# Redesigning a nanobody interface against a putative pre-16S rRNA nuclease, one trial at a time

The target is a putative pre-16S rRNA nuclease from Gammaproteobacteria, a family thought to help mature ribosomal RNA; the sequence may be one domain of the protein. The binder is a nanobody. Structures and outcomes alike are computed here: they are predicted changes in binding, and nobody has measured them.

Target sequence: MPNQNLIALGFDFGMKRIGVAVGQTVTHSANAIAILKAQDGVPDWEKIKMLIETWHANVLVVGIPYNMDGSEQTLTFAARKFARKLQMRFGLPVSMVDERLTTIEAKRQWYEQGLTKRPQHLDNYAAKLILEQWLQEQKNE

Starting nanobody: EVQLVESGGGVVQPGGSLRLSCVASRILDDDFTIAWYRQTPGNQRDWLATIASSGRTIYADSVKGRFTVSRDNAKNTVYLQMNSLRPEDTALYYCRDEFYQYWGQGTLVTVSS

Co-folded model of the target and the binder:
């Protein structure tokens, strides 16, 4: 029987912008729904509250950007801090997804090596891919 | 960093109950989310339930109504109460820290028919 009550919001954390997607475990798919402005990693928390309430989210998911060798970087610590603030402010379960396991991180590493310029449209889908990776982890297929 | 140790596994008859524990044995400097998973031989790990530091929970459909997750923050412990056990619940049960993606070592539950 599908779990139609389990709705997730996924977040692609950035210091200036935070991508948001919504998904359900019943469909195992996500859609990008917002890009939130942030100042030094701090979003308008009321906008996040409205998204949680509008979509009736049960769980929040945040991508965590490790270096490829598994070590942490400045953005890693900021993303974890954002995830903690989500849990403190809203009381919902928050899971983090290792972005090295997603196609986004592979493409980010590719572009950082200077092989191609990073297409701006890949950032528009980052939250969707992060959330879809988490949704796959909630399957037993 | 967090170290997680599961315990409470064992052998039970169908229809029985078990309570598993997941103890975080290192300093927990932050609130965090803990999830339970299980794995049968030859299969990937299946998600079962997740609990926030607030006590808010979510469950997989396959166990909703039979399994209950809870936490005792003073003891840094998360529990999985499993009721109405069936032979197909036989598995290695793991807890996981959802902020750091650390796994425990697992505890074996066997439900003999």
């Amino acid at each position: 029987m599908p779990n139609q009550n389990l709705i997730a919001l996924g977040f692609d954390f950035g210091m200036k912008r935070i991508g948001v997607a919504v998904g359900q475990t019943v469909t195992h798919s996500a859609n990008a729904i917002a890009i939130l402005k942030a100042q030094d990693g701090v979003p308008d928390w009321e906008k996040i509250k409205m998204l949680i309430e509008t979509w009736h989210a049960n769980v929040l998911v945040v991508g965590i950007p490790y270096n490829m060798d598994g070590s942490e970087q400045t953005l890693t610590f900021a993303a974890r801090k954002f995830a903690r603030k989500l849990q403190m402010r809203f009381g919902l379960p928050v899971s983090m997804v290792d972005e090295r396991l997603t196609t986004i991180e592979a493409k980010r590493q590719w572009y950082e090596q200077g092989l191609t310029k990073r297409p701006q449209h890949l950032d528009n889908y980052a939250a969707k891919l992060i959330l879809e990776q988490w949704l796959q982890e909630q399957k037993n297929e | 960093e967090v170290q997680l140790v599961e315990s409470g596994g064992g052998v039970v008859q169908p229809g029985g109950s078990l309570r598993l524990s997941c103890v975080a044995s290192r300093i927990l400097d932050d609130d965090f989310t803990i999830a339970w998973y299980r794995q049968t031989p030859g299969n990937q790990r299946d998600w079962l339930a997740t609990i926030a530091s607030s006590g808010r929970t979510i469950y997989a459909d396959s166990v909703k109504g039979r399994f209950t997750v809870s936490r005792d923050n003073a003891k840094n412990t998360v529990y999985l109460q499993m009721n109405s056990l069936r032979p197909e619940d036989t598995a290695l049960y793991y807890c996981r820290d959802e902020f750091y993606q650390y796994w425990g070592q697992g505890t074996l539950v066997t439900v003999s028919s």

In the starting model, all three binding loops touch the target. From CDR1, the binder's Thr33 hydrogen-bonds to the target's Gln87 and to the backbone of Val94. CDR2 lies along the target loop Gly91-Leu92-Pro93, with Ser54 bonded to the backbone of Gly91 and Arg56 resting on Leu92 and Pro93. CDR3 runs beside the target strand at Ser95 and Met96, while its Phe99 and Tyr100 lie against a helix carrying Arg80, Arg84 and Gln87. Framework residue Trp47 adds contact with Leu6 and Gln138.

Each trial mutates the best design so far, called the template. A mutation is carried forward only if its trial beats the template. Try guessing each result from the contacts before reading on.

## Trial 1: D31N

The binder's Asp31, in CDR1, held the target's Gln87 through its backbone. D31N removes a negative charge but keeps the side chain's size and polarity. The variant scored level with the template, which stayed as it was. Asn31 kept the same backbone hydrogen bond, which probably explains the small effect: the side chain was not making the contact. Elsewhere, Asp61 lost its bond to the backbone of Asn3, and Ile58 gained contact with Pro93.

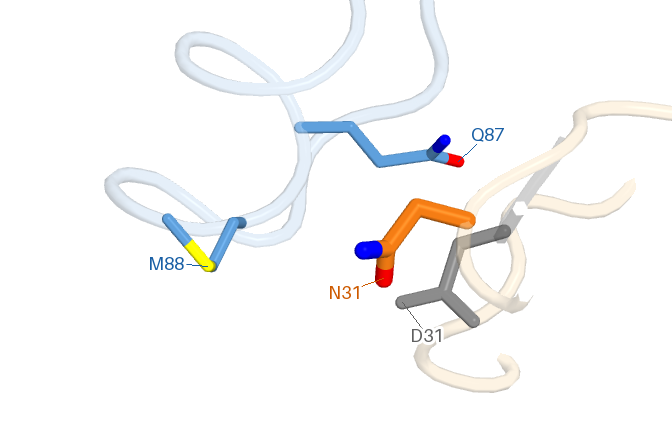
Close-up of D31N beside target residues Gln87 and Met88, with the old side chain in gray, the new one in orange and the target in blue. Throughout, dashed lines are the polar contacts of just the one model drawn; the discussion ignores those that don't recur across predictions.

## Trial 2: T33Y, R96Y and E98L

Thr33 bonded to Gln87 and the backbone of Val94. In CDR3, Arg96 formed a salt bridge with the target's Glu137, and Glu98 met Ser95 through its side chain and Met96 through its backbone. The mutations put tyrosine at the first two positions and leucine at the third. Predicted binding was far weaker, and the template stood. The model could not place the new side chains reliably. Lost polar and charged groups may have contributed, but the three mutations cannot be separated.

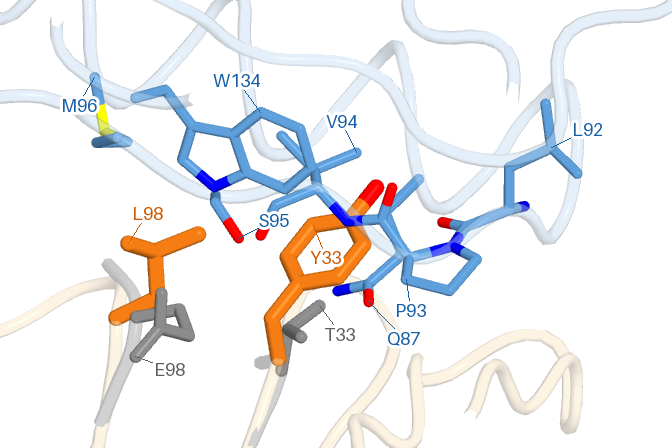
Close-up of T33Y and E98L, laid onto the earlier design's pose, with target residues Gln87, Leu92, Pro93, Val94, Ser95, Met96 and Trp134.

## Trial 3: F32L, S53Q and S54N

Phe32 only grazed Gln87. Ser53 reached Gln87 through its backbone, and Ser54 used its side chain to bond to the backbone of Gly91. This trial made them leucine, glutamine and asparagine. It scored far below the template, so none was kept. No trustworthy contacts emerged for the new residues. One possible reason is that the two larger CDR2 side chains fit poorly where small serines had been.

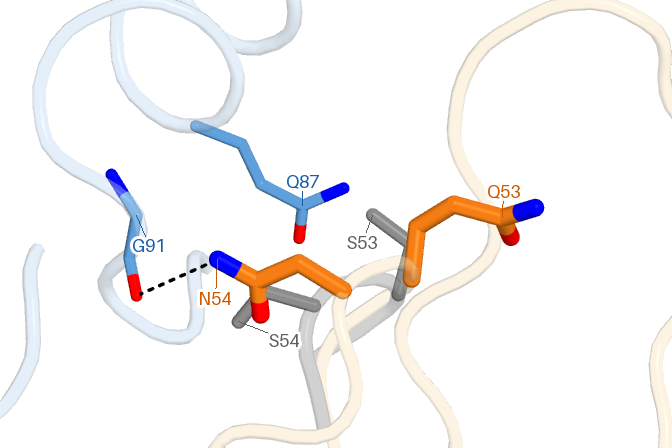
Close-up of S54N and S53Q with target residues Gln87 and Gly91.

## Trial 4: T50D, S53G and R56D

All three positions are in CDR2. Thr50 brushed Pro93, Ser53 held Gln87 by its backbone, and Arg56 lay across Leu92 and Pro93. The mutations brought in two acids and a glycine. Predicted affinity fell by a large margin, leaving the template unchanged. The variant's interface could not be modelled with confidence. Swapping long, positive Arg56 for a short acid is a plausible contributor, though not an isolated one.

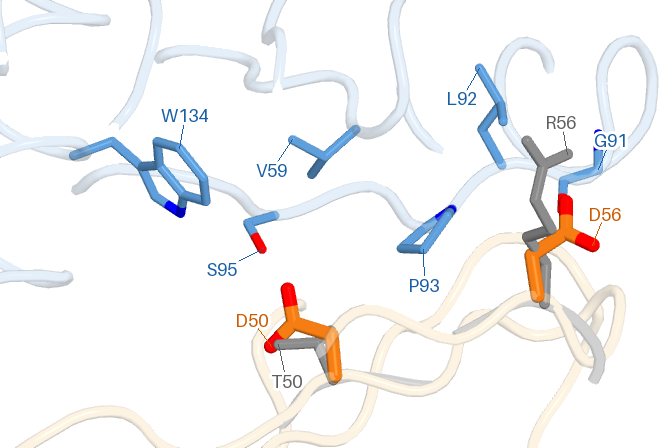
Close-up of R56D and T50D, laid onto the earlier design's pose, with target residues Val59, Gly91, Leu92, Pro93, Ser95 and Trp134.

## Trial 5: S54H

Here Ser54 was changed alone. Its small side chain bonded to the backbone of Gly91 and rested against that glycine; histidine is also polar but much bulkier. The variant is predicted to bind far more weakly, and Ser54 was retained. His54 had no dependable position in the model. Its size is the likeliest problem, since polarity was not lost.

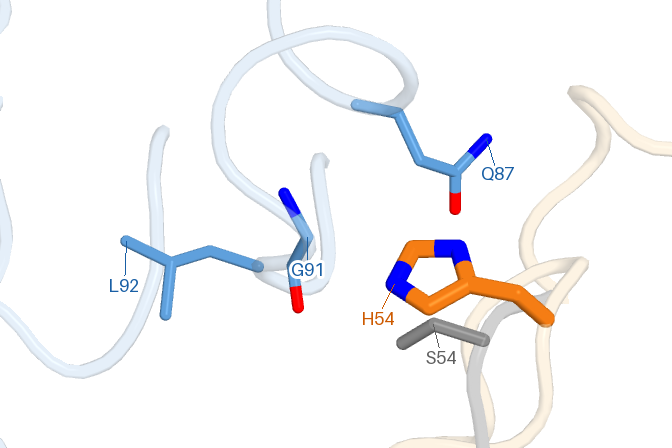
Close-up of S54H with target residues Gln87, Gly91 and Leu92.

## Trial 6: Y100E

Tyr100, in CDR3, lay against Arg80 and hydrogen-bonded to Arg84. Glutamate offers a negative charge to those two positive residues but gives up the aromatic ring. This trial scored below the template, a plain loss though not one of the largest, and Tyr100 stayed. Glu100 was not placed with confidence. The attraction of opposite charges apparently did not make up for the lost aromatic surface.

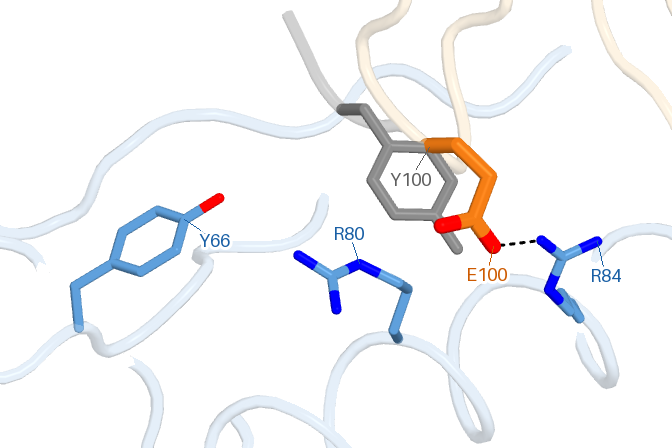
Close-up of Y100E with target residues Tyr66, Arg80 and Arg84.

## Trial 7: A52L, E98Y and Q101W

Ala52 touched Pro93. Glu98 bonded to Ser95 and Met96, and Gln101 bonded to Tyr66 and the backbone of Met96. All three became larger: leucine, tyrosine and tryptophan. Predicted binding was much weaker, and the template carried on unaltered. None of the new contacts could be trusted. Added bulk at three places, with polar groups lost in CDR3, is a reasonable suspicion, but blame cannot be assigned to any one mutation.

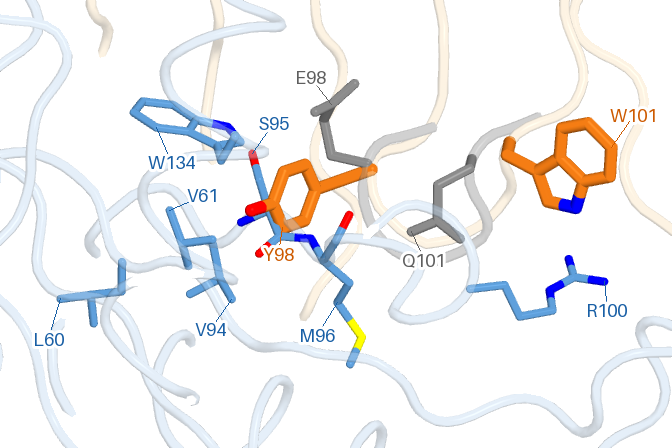
Close-up of E98Y and Q101W, laid onto the earlier design's pose, with target residues Leu60, Val61, Val94, Ser95, Met96, Arg100 and Trp134.

## Trial 8: S53N, S54T and R96G

Ser53 and Ser54 held Gln87 and Gly91 as before, and Arg96 paired with Glu137. The mutations were asparagine, threonine and glycine, the last removing a charged side chain entirely. The result was far below the template, and nothing was carried forward. The model offered no firm arrangement for the changed residues. Loss of the Arg96 charge may have hurt, but the serine changes came with it.

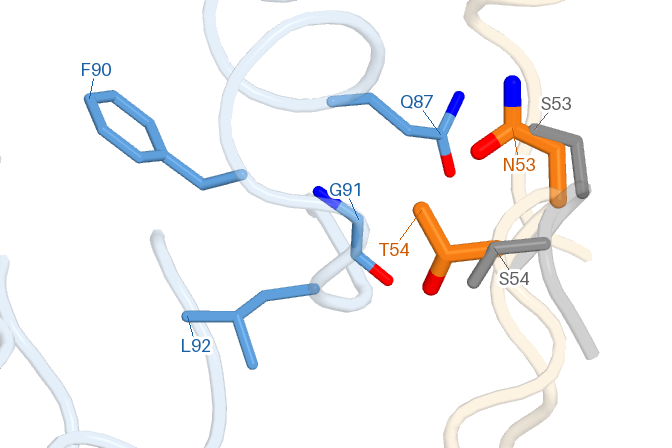
Close-up of S54T and S53N, laid onto the earlier design's pose, with target residues Gln87, Phe90, Gly91 and Leu92.

## Trial 9: F32T, S54R and E98Q

Phe32 made slight contact with Gln87, Ser54 bonded to the backbone of Gly91, and Glu98 bonded to Ser95 and Met96. They became threonine, arginine and glutamine. Predicted affinity dropped steeply, so the template remained. The new side chains had no reliable placement. Arginine is far larger than Ser54, which may matter most given the S54H result, but this trial alone cannot show it.

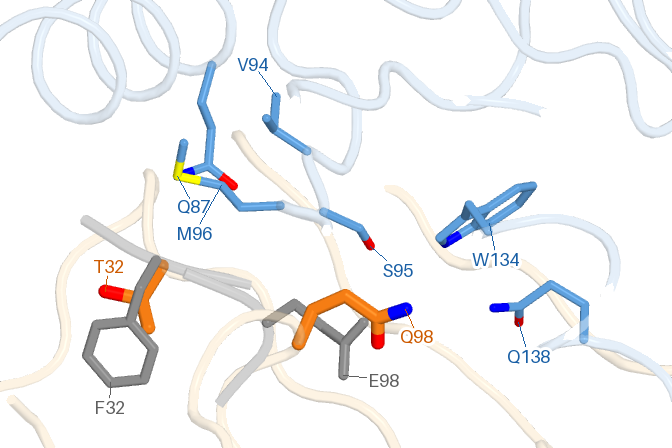
Close-up of E98Q and F32T, laid onto the earlier design's pose, with target residues Gln87, Val94, Ser95, Met96, Trp134 and Gln138.

## Trial 10: T33G

Thr33 bonded to Gln87 and to the backbone of Val94, and also touched Pro93 and Val94. T33G strips away that side chain and changes nothing else. The variant is predicted to bind far more weakly, and Thr33 stayed. Gly33 could not be positioned with confidence. The likely reason is simple: glycine has no hydroxyl with which to make those side-chain bonds.

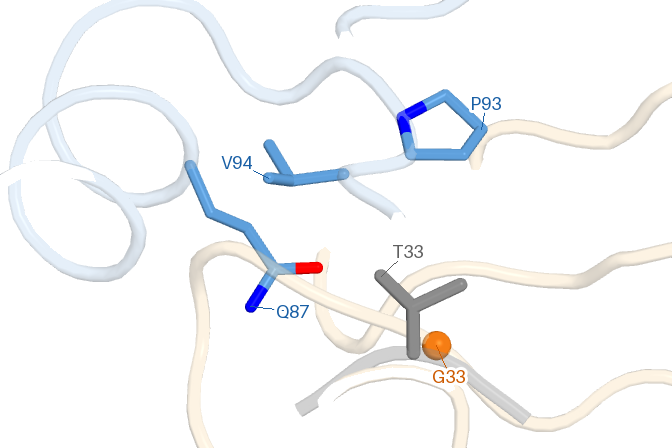
Close-up of T33G, laid onto the earlier design's pose, with target residues Gln87, Pro93 and Val94.

## Trial 11: R56L

Arg56 rested on Leu92 and Pro93, two nonpolar residues, so a nonpolar leucine might look at home there. R56L was tested alone. It scored far below the template, and Arg56 was kept. No solid contact was modelled for Leu56. Arginine's length or charge seems to matter, but the contacts show no charged partner and leave the reason open.

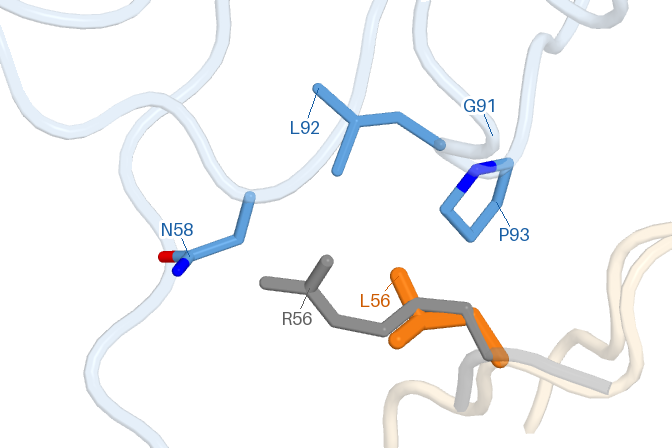
Close-up of R56L with target residues Asn58, Gly91, Leu92 and Pro93.

## Trial 12: D31N, T33S and E98Q

Asp31 touched Gln87 through its backbone; Thr33 bonded to Gln87 and Val94; Glu98 bonded to Ser95 and Met96. The replacements are all close in size, and two remove a negative charge. Predicted binding was stronger, so all three mutations entered the template. Asn31 now bonded to Gln87 and the backbone of Arg84, and Ser53 gained a bond to Gln87. Ser33 and Gln98, however, made only light contact. D31N had been neutral alone, so the gain depended on one or both partners, or on the combination. The contacts do not settle which.

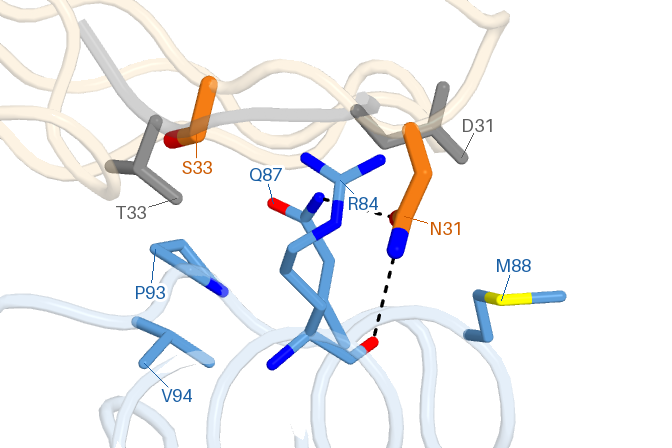
Close-up of D31N and T33S with target residues Arg84, Gln87, Met88, Pro93 and Val94.

## Trial 13: S54G

On the new template, Ser54 still used its side chain to bond to the backbone of Gly91. Glycine leaves the space but removes the hydroxyl. Predicted affinity fell plainly, and Ser54 stayed. Gly54 had no lasting contact with the target, and neighboring Ser53 lost its backbone bond to Gln87. The missing hydroxyl is the probable cause.

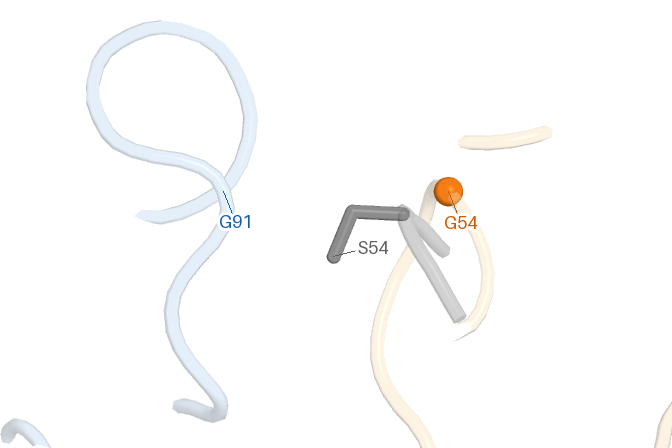
Close-up of S54G with target residue Gly91.

## Trial 14: T50F, S53T and R56L

Thr50 brushed Pro93, Ser53 bonded to Gln87 through both backbone and side chain, and Arg56 lay on Leu92. The mutations introduced phenylalanine, threonine and leucine. Predicted binding was far weaker, and the template was untouched. The altered loop could not be placed reliably. R56L had already failed alone on the earlier template, so it may account for much of the loss; the other two remain unresolved.

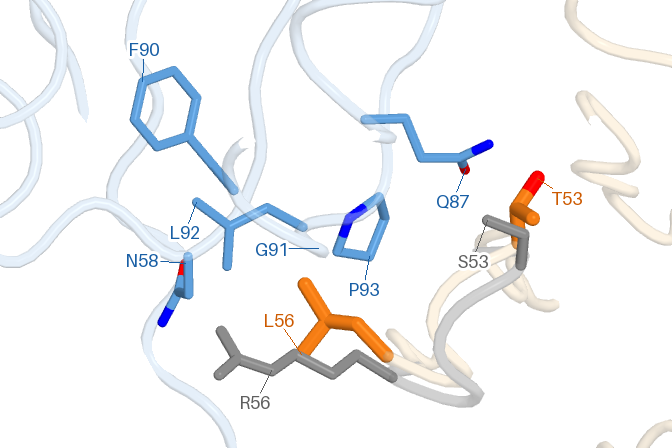
Close-up of R56L and S53T, laid onto the earlier design's pose, with target residues Asn58, Gln87, Phe90, Gly91, Leu92 and Pro93.

## Trial 15: L28P

Leu28, early in CDR1, had no lasting contact with the target. L28P replaces a flexible nonpolar side chain with a rigid ring. The variant scored above the template, and Pro28 was carried forward. It came only lightly near Arg84, too little to explain the gain. Proline's rigidity might steady the loop, but that is a guess.

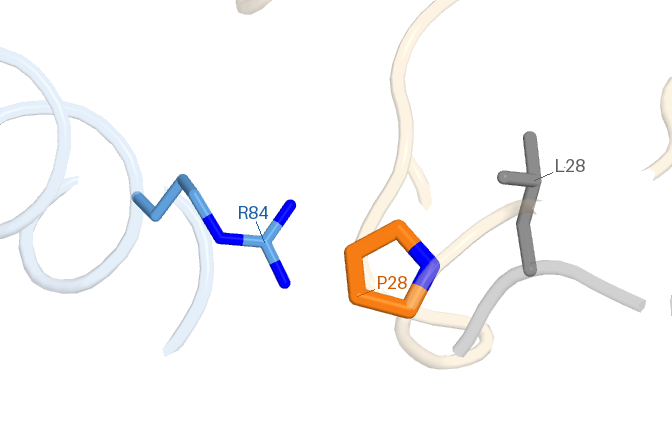
Close-up of L28P, with the old binder laid onto the new pose, and target residue Arg84.

## Trial 16: F32D

Phe32 made only slight contact with Gln87. F32D exchanges its large aromatic ring for a short, negatively charged side chain. The variant is predicted to bind more tightly, and Asp32 joined the template. It formed a salt bridge with the target's Arg84, and this attraction between opposite charges is the likely reason. Nearby contacts shifted too: Ser33 bonded to Gln87 through backbone and side chain, while Asn31 gave up its bonds to Arg84 and kept Gln87 by its backbone.

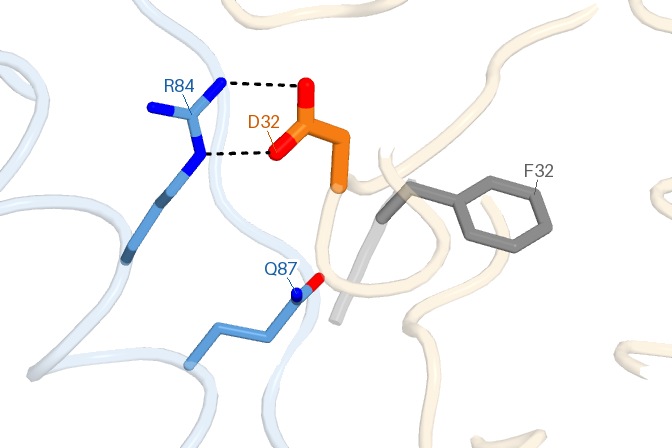
Close-up of F32D with target residues Arg84 and Gln87.

## Trial 17: I34M, F99I and Q101L

Ile34 had no lasting target contact. Phe99 covered Arg80, Ala83, Arg84, Val94 and Met96, and Gln101 lay on Tyr66. The mutations were methionine, isoleucine and leucine. The score matched the template's, so none was adopted. Ile99 lost contact with Ala83 and Arg84, while Leu101 moved to Met96 and Tyr100 gained contact with Arg84. These gains and losses may have roughly cancelled.

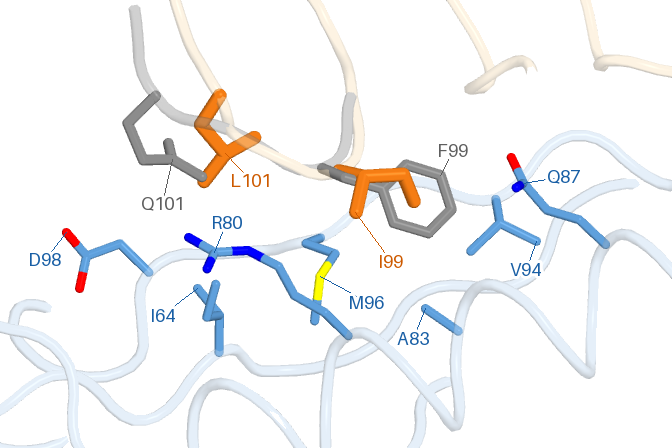
Close-up of F99I and Q101L with target residues Ile64, Arg80, Ala83, Gln87, Val94, Met96 and Asp98.

## The final design

The overall best is the template from trial 16. It carries L28P, D31N, F32D, T33S and E98Q, and scores far above the starting nanobody. The model is moderately confident in its interface.

Final nanobody: EVQLVESGGGVVQPGGSLRLSCVASRIPDDNDSIAWYRQTPGNQRDWLATIASSGRTIYADSVKGRFTVSRDNAKNTVYLQMNSLRPEDTALYYCRDQFYQYWGQGTLVTVSS

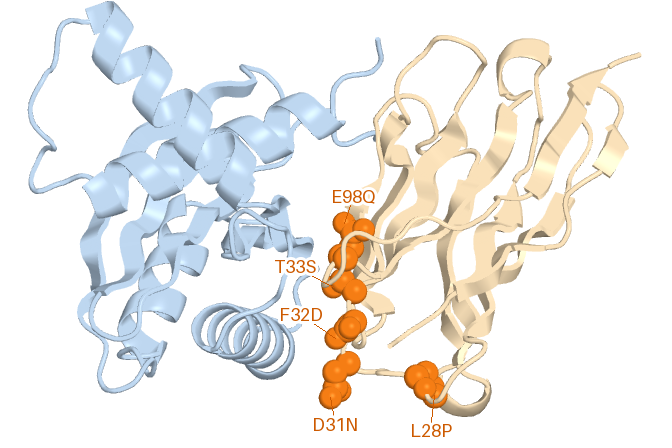
The whole final complex, with the target in pale blue, the binder in pale orange and the side chains that differ from the start as orange spheres.

## What this target wants from a binder

The predictions favor negative charge in CDR1 facing the target's Arg84. Asp32 supplies it, and in the final model Asp29 also pairs with Arg84. Position 33 favors a small side chain with a hydroxyl: serine was accepted in a successful group, while glycine failed alone. Proline at 28 helped for reasons the contacts do not show.

In CDR2, keep Ser54. It bonds to the backbone of Gly91, and both bulky histidine and bare glycine lost ground alone. Keep Arg56 as well, since leucine failed there by itself. Ser53 is best left alone, though its replacements were only tested in groups.

In CDR3, Tyr100 favors an aromatic ring over an acid beside Arg80 and Arg84. Phe99 offers broad nonpolar contact, but isoleucine was tolerated in a group, so the ring may not be essential. At 98, glutamine appeared in both a winning and a losing group; in the final model it bonds to Ser95 and Met96. Leucine and tyrosine there appeared only in losing groups, so they are doubtful rather than excluded.

Above all, the predictions advise against crowding the Gly91 loop or removing side chains that bond to Gln87 and Val94.